Student: Which surface of the target does this antibody Fv cover?

Tutor: The target is a DUF4031 domain-containing protein from Cellulosimicrobium, and the site spans helices and neighbouring strands and loops. All structures and binding effects here are model predictions, not experimental findings.

Student: Here is the target sequence: MTVLIDPPAWPAHGTLFSHLVSDASLAELHAFAASIGVSPRAFDLDHYDVAAERYDVAVAAGAVPVGGRELARRLGASGLRVPG

And the starting Fv: VH: DVQLQESGPSLVKPSQTLSLTCSVTGDFNPYDDYSWIRKFPGNRLEYMGYVYLKGKTGYNPSLKSRISITRDTSKNQYYLDLNSVTTEDTATYYCANDNDFYWGQGTLVTVSA VL: DIVLTQSPATLSVTPGNSVSLSCRASQSVDYLLHWYQQKSHESPRLLIKAVSLRASGIPSRFSGSGSGTDFTLSINSVETEDFGMYFCQQALEDPYTFGGGTKLEIK

Predicted structure:
Amino acid sequence: MTVLIDPPAWPAHGTLFSHLVSDASLAELHAFAASIGVSPRAFDLDHYDVAAERYDVAVAAGAVPVGGRELARRLGASGLRVPG
Amino acid sequence: DVQLQESGPSLVKPSQTLSLTCSVTGDFNPYDDYSWIRKFPGNRLEYMGYVYLKGKTGYNPSLKSRISITRDTSKNQYYLDLNSVTTEDTATYYCANDNDFYWGQGTLVTVSA
Amino acid sequence: DIVLTQSPATLSVTPGNSVSLSCRASQSVDYLLHWYQQKSHESPRLLIKAVSLRASGIPSRFSGSGSGTDFTLSINSVETEDFGMYFCQQALEDPYTFGGGTKLEIK
């Protein structure tokens, strides 16, 4: 049961964003996002969009840094991925 | 820490527009949501709506086209406009940060003739 | 809209005793359930976020639990400063909604 985050690399809203996912449950993901002050409005089906300003807070709170391809692979393997 | 303070009139006549300002001081984060919530007599709380990144808003359907929530990031201020008020809009109005759950002190607005 | 039903409406307790406050949701809120305390003439204060996570500065006598649609705020050894209103709030679906509140008062 792990919350994962990729590097802030996605340009949006004048900053860079990461994706925050769980490899186990959306409930774990929601609880984690709330713990680090990430808005519920940043949730998109199977992940949260996290602005670069909160990346270090997420890692300090226990999110495991992985690359974007690894994040996508582990999200897929968890069964939580919602195809777009 | 972040402090929020509501300001505006305490008395508004029916059919007028209620306009309130939320002033935010301290360690503000421009990527946070700010919302307006009101408490009616009898302790019922109602989430009125929010403003998010780039002025994106979401409003409680019960308020439909009567509500407008806007922001001025250069002043770190958030605004509520509620049109065509009636006595049923009498409430204590709060602004809040939805990310870290800070609330203002609240301001009582009475709607009466 | 997701309806949150809090019970009891009023809870009378002698300081030192423990209490539990109930919040029931009309549908699952996926752990986006928060608890607030509001004392007379004050703004709401966050106690618990995401079912069970105590907010900064909140004493350990406050705890939250539950899942699905049934949630509980527990206060162990109630102190005189704990009297006031308690609200639950869901933040899964817009519009966010609040419970009707439980008044905690001295017996």

Numbering is sequential along each chain, with H: marking heavy, L: light and no prefix the target. The start has no reliable predicted pose. What does H:K54P do in the first round?

Tutor: It ranks higher and becomes the running best. A credible pose appears, with H:P54 in CDR-H2 against H13. Proline may stiffen the loop, though without an earlier pose that is only an inference.

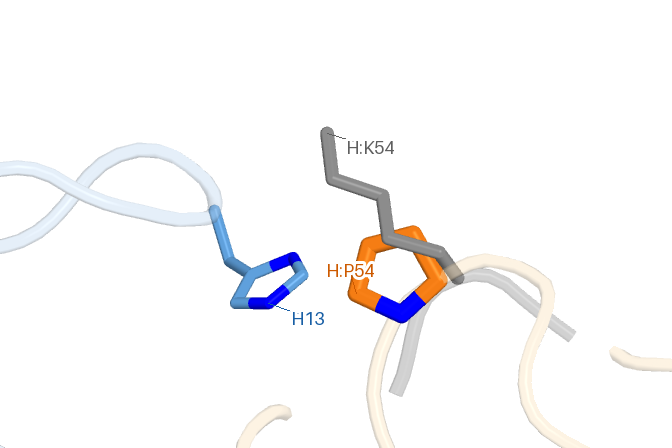
H:K54P near H13, with the old side chain gray, the new one orange and target residues blue. Throughout, dashed lines are the polar contacts of just the one model drawn; the description keeps to bonds found in a majority of the models.

Student: What about L:Y31S+L:Y96W?

Tutor: Computed binding holds level, so neither is kept. In CDR-L1, serine replaces packing on A27 with a hydrogen bond to its backbone. In CDR-L3, tryptophan gives up tyrosine's hydrogen bond to R41 but covers both P40 and R41. L:K49 also leaves S35, so gains and losses may cancel.

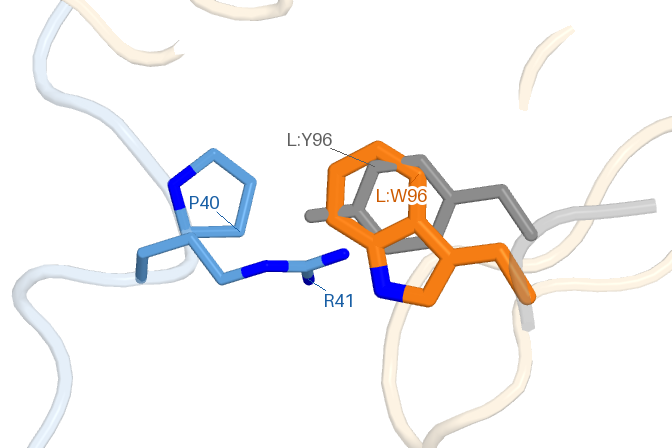
L:Y96W beside P40 and R41.

Student: And H:Y52F alone?

Tutor: It ranks about the same and is set aside. Either ring in CDR-H2 rests against R41 and A42, suggesting the hydroxyl is dispensable.

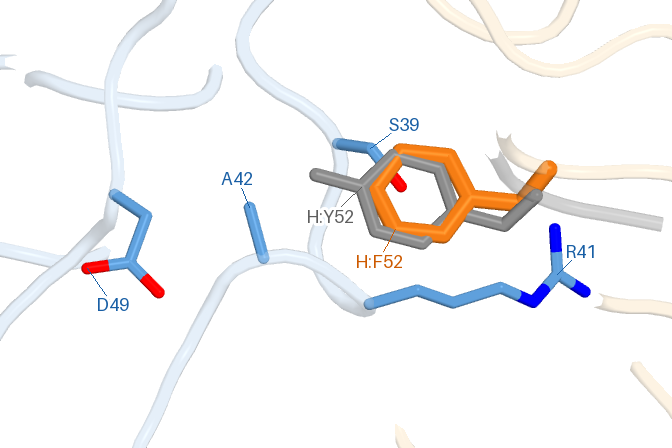
H:Y52F with S39, R41, A42 and D49.

Student: How does H:D32I+H:Y52G fare?

Tutor: It ranks lower, with no dependable pose. Isoleucine cannot keep the CDR-H1 salt bridge from H:D32 to R54, and glycine removes the ring on R41 and A42. Either loss could be responsible.

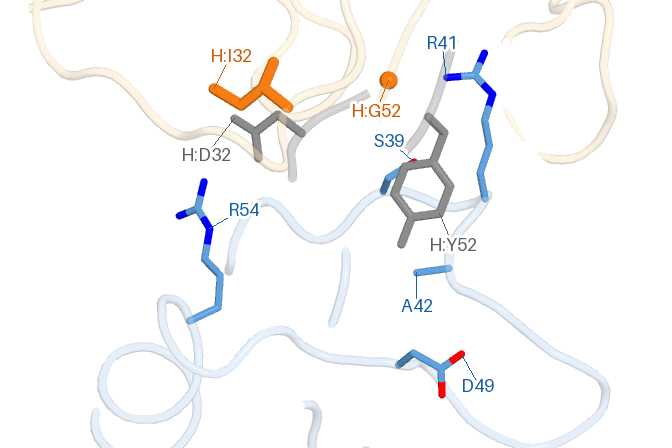
H:D32I+H:Y52G with R41, A42 and R54.

Student: Next is H:Y31A+H:L53F.

Tutor: The ranking is essentially unchanged, and the running best stays. H:Y31 lies across T15, A51 and E53, whereas alanine only grazes A51. Phenylalanine extends position 53's reach from H13 to T15 and F17, perhaps compensating.

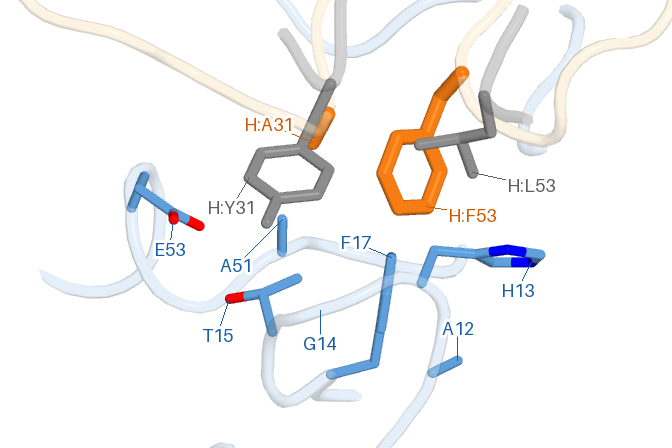
H:Y31A+H:L53F among H13, T15, F17, A51 and E53.

Student: What happens with H:D33R?

Tutor: Computed binding goes down sharply, and the pose becomes uncertain. H:D33 in CDR-H1 hydrogen-bonds to S39 and forms a salt bridge with R41. Arginine puts a longer, positive side chain there, which R41 probably repels.

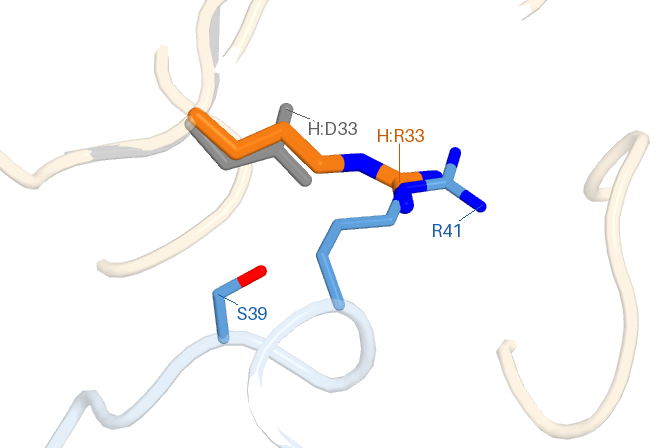
H:D33R laid onto the earlier pose, with S39 and R41.

Student: And H:Y31E+H:D33S+H:P54T+L:L32W?

Tutor: That ranks lower, again without a trustworthy pose. It removes the ring over T15, the H:D33 charge facing R41 and the proline on H13, while enlarging a leucine that only brushes H30 and A34. No single mutation can be blamed.

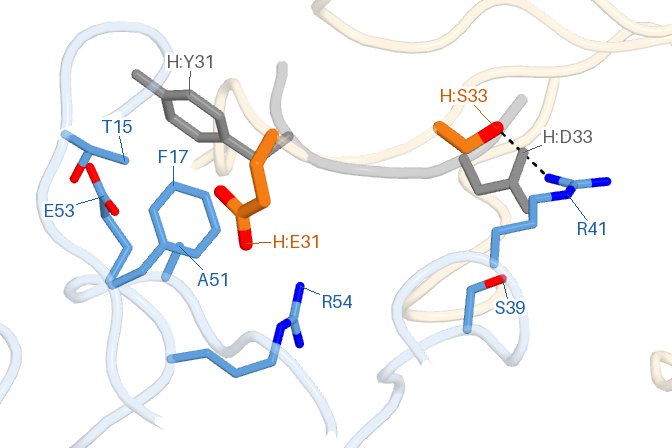
H:Y31E+H:D33S with T15, S39, R41, A51 and E53.

Student: What does H:D100L+L:D30A give?

Tutor: A much lower rank and no convincing pose. H:D100 in CDR-H3 pairs with R54, which leucine cannot do. L:D30 hardly reaches H30, so the lost salt bridge is the likelier cause, though it is not isolated.

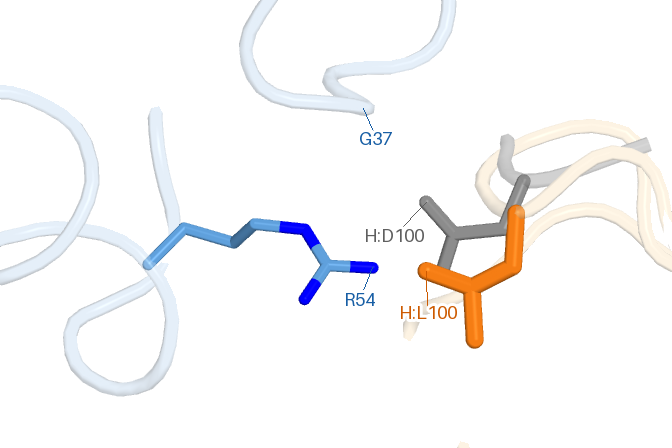
H:D100L near G37 and R54.

Student: How about H:N29S+H:Y52F+L:Y31S+L:Y96W?

Tutor: Computed binding goes up greatly, and all four enter the running best. H:S29 hydrogen-bonds to E53, which asparagine only skimmed. L:S31 bonds to the backbone of A27 and A31, L:W96 covers P40 and R41, and H:F52 keeps its packing. Those three make no difference in earlier rounds, so H:N29S may matter, but so may the combination.

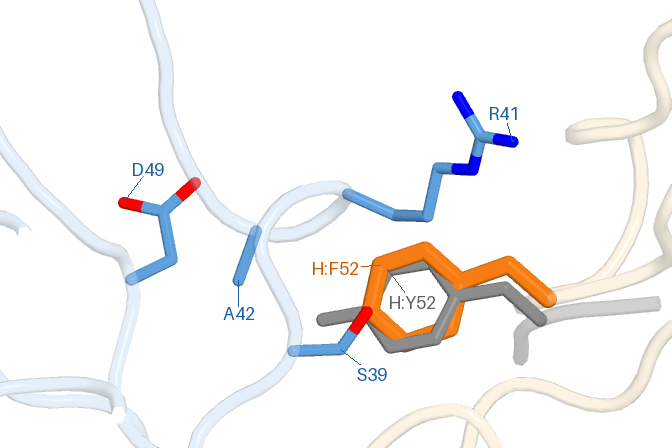
H:Y52F with S39, R41, A42 and D49.

Student: Then H:Y31Q+H:D32W+H:P54Y+H:D100Y?

Tutor: It ranks far lower. Glutamine loses the tyrosine's hold on H13, T15 and A51, and H:W32 finds no steady partner. H:Y54 still meets H13, while H:Y100 trades the R54 salt bridge for packing on I36 and G37. H:D33 also loses its bridge to R41, suggesting the added bulk displaces the interface.

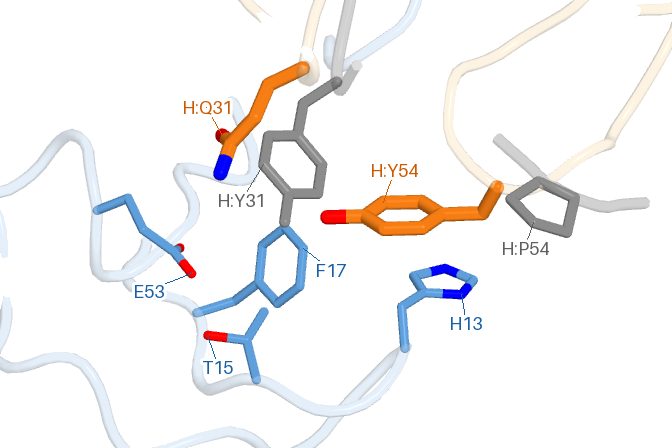
H:Y31Q+H:P54Y with H13, T15, F17 and E53, the old binder laid onto the new pose.

Student: What comes of H:K56E+L:D94E?

Tutor: The pair ranks higher and is carried forward. H:E56 in CDR-H2 reaches H13, where lysine had no lasting contact, and L:E94 in CDR-L3 preserves the salt bridge to R41. Nearby, H:P54 gains a backbone hydrogen bond to H13, H:D98 pairs with R41 and H:F101 meets P40. These gains may outweigh losses such as the hydrogen bond from H:Y47 to R41.

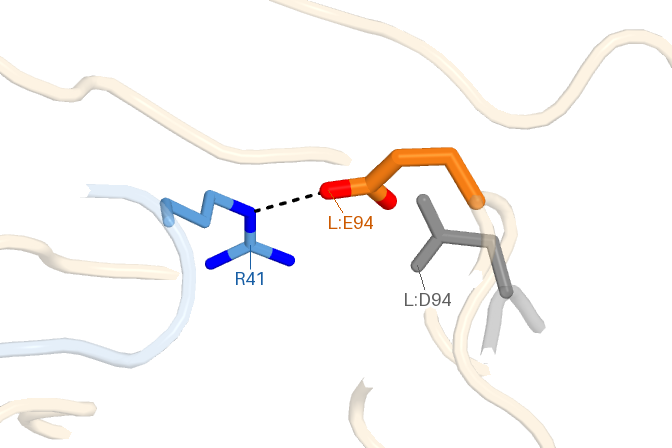
L:D94E beside R41.

Student: And H:F28S+H:D100N?

Tutor: Computed binding barely moves, so both are dropped. Position 28 makes no stable target contact either way. H:D100 now merely brushes G37, as does asparagine, so its charge seems less important in this pose.

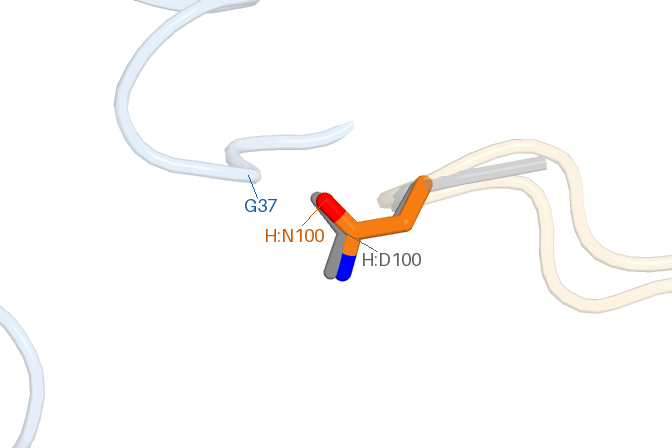
H:D100N near G37.

Student: What about L:V51A+L:L53V?

Tutor: It ranks level with the running best, which stands. Both sit in CDR-L2, where position 51 has no steady target contact. The shorter L:V53 exchanges leucine's packing on A34 and S35 for A31.

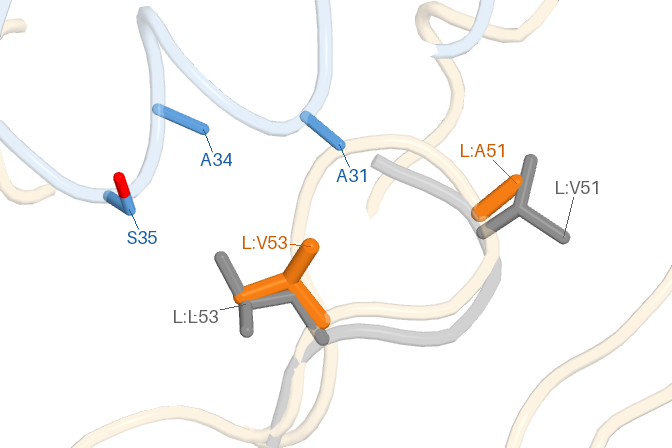
L:V51A+L:L53V with A31, A34 and S35.

Student: Suppose we combine H:D100N+L:L53V.

Tutor: Computed binding goes down. H:N100 only grazes G37 and R54, valine again shifts to A31, and H:E56 loses H13. Each mutation is tolerated with another partner, and the contacts do not clearly explain the difference.

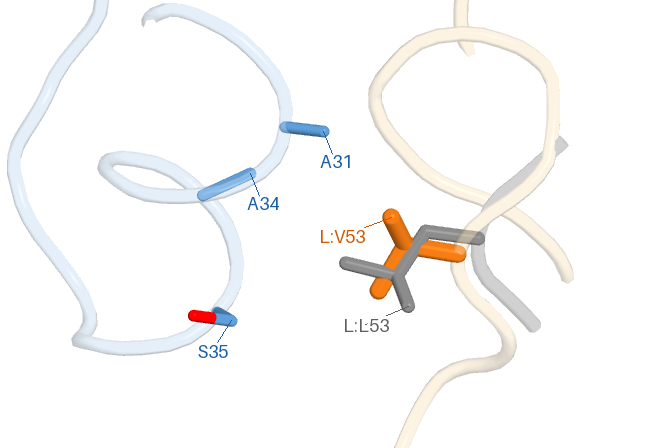
L:L53V with A31, A34 and S35.

Student: How does H:Y31D+L:E94Q do?

Tutor: It ranks higher and takes over as the running best. H:D31 gives up H13 and T15 but keeps A51 and forms a salt bridge with R54, which H:D32 relinquishes. H:P30 gains packing on E53 as H:S29 loses its hydrogen bond there. L:Q94 gives up a salt bridge to R41, perhaps affordable with H:D33 and H:D98 already there. The new pairing with R54 plausibly helps, but is not tested alone.

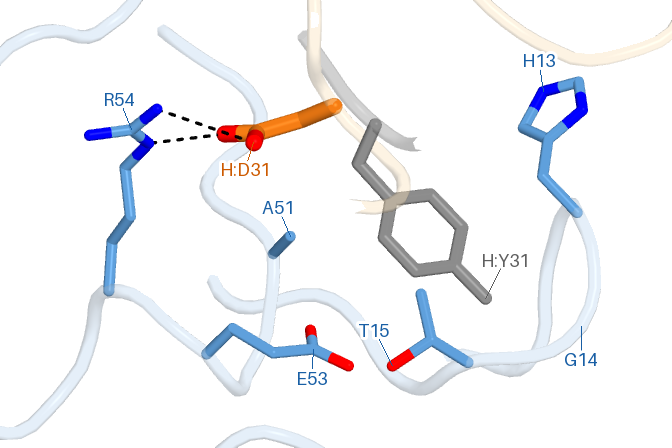
H:Y31D with H13, T15, A51, E53 and R54.

Student: And H:D33W?

Tutor: That ranks lower. Tryptophan still lies against S39 and R41, but loses aspartate's hydrogen bond and salt bridge, and H:F52 slips off R41. Packing apparently cannot replace those polar contacts.

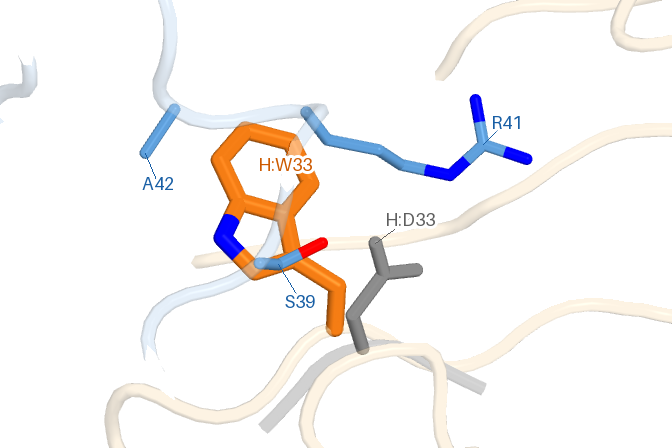
H:D33W with S39, R41 and A42.

Student: What does L:K49D+L:L53M do?

Tutor: Computed binding goes down a long way. The framework residue L:K49 lies against A34 and hydrogen-bonds to its backbone, whereas aspartate scarcely reaches it. Methionine keeps S35 but exchanges A34 for A31. Both mutations loosen the hold on A34, which may explain the drop.

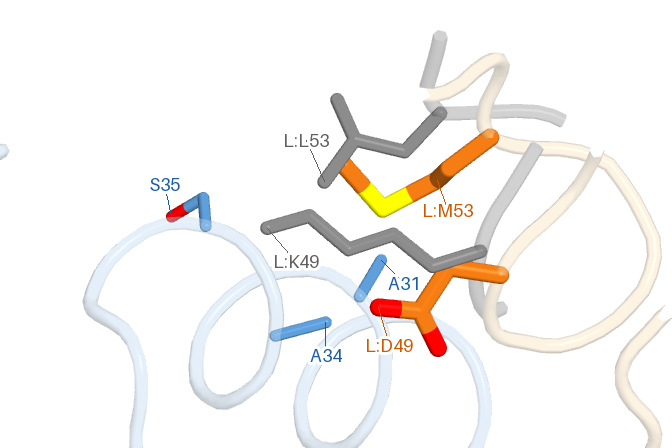
L:K49D+L:L53M with A31, A34 and S35.

Student: And H:F101G+L:L53F?

Tutor: It ranks much lower. Glycine removes the CDR-H3 ring resting on P40, and L:F53 touches S35 but not A34. Both halves lose nonpolar contact, so either could contribute.

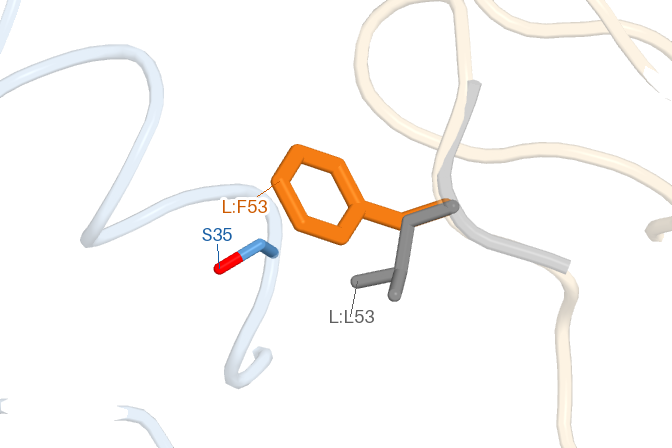
L:L53F near S35, the old binder laid onto the new pose.

Student: Which design is best overall?

Tutor: The one from the H:Y31D+L:E94Q round, which ranks far above the start and has a confidently predicted interface. Relative to the start, it carries H:N29S+H:Y31D+H:Y52F+H:K54P+H:K56E+L:Y31S+L:D94Q+L:Y96W.

Its sequence is: VH: DVQLQESGPSLVKPSQTLSLTCSVTGDFSPDDDYSWIRKFPGNRLEYMGYVFLPGETGYNPSLKSRISITRDTSKNQYYLDLNSVTTEDTATYYCANDNDFYWGQGTLVTVSA VL: DIVLTQSPATLSVTPGNSVSLSCRASQSVDSLLHWYQQKSHESPRLLIKAVSLRASGIPSRFSGSGSGTDFTLSINSVETEDFGMYFCQQALEQPWTFGGGTKLEIK

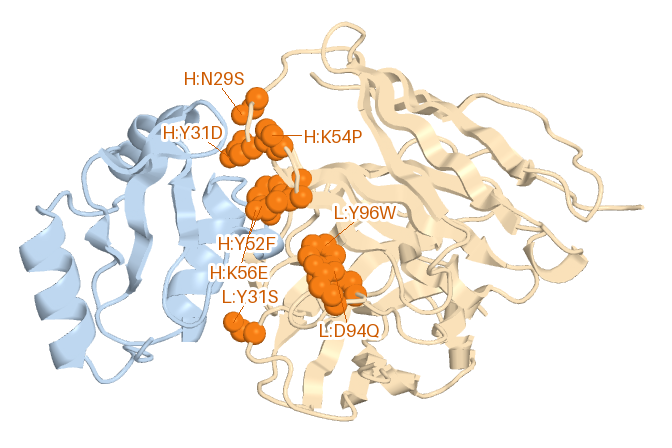
The final complex, with the target pale blue, the binder pale orange and side chains differing from the start as orange spheres.

Student: So what does this target want from a binder?

Tutor: The predictions favor surrounding R41 with acids and rings: aspartates at H:33 and H:98, and aromatics at H:50, H:52 and L:96, with H:F101 covering neighbouring P40. H:D33 has the clearest support, since both single replacements rank lower.

They also favor an acid facing R54, here H:D31, and proline at H:54 against H13, flanked by H:L53 and H:E56. Along the helix from A27 to S35, they favor a small L:S31, with L:K49 and L:L53 holding A34.

They disfavor positive charge or bulk at H:33, and combinations that strip the rings from H:52 or H:101, loosen the hold on A34 or crowd several large aromatics into the heavy loops. Most of that evidence comes from grouped mutations, whose effects can change with their partners.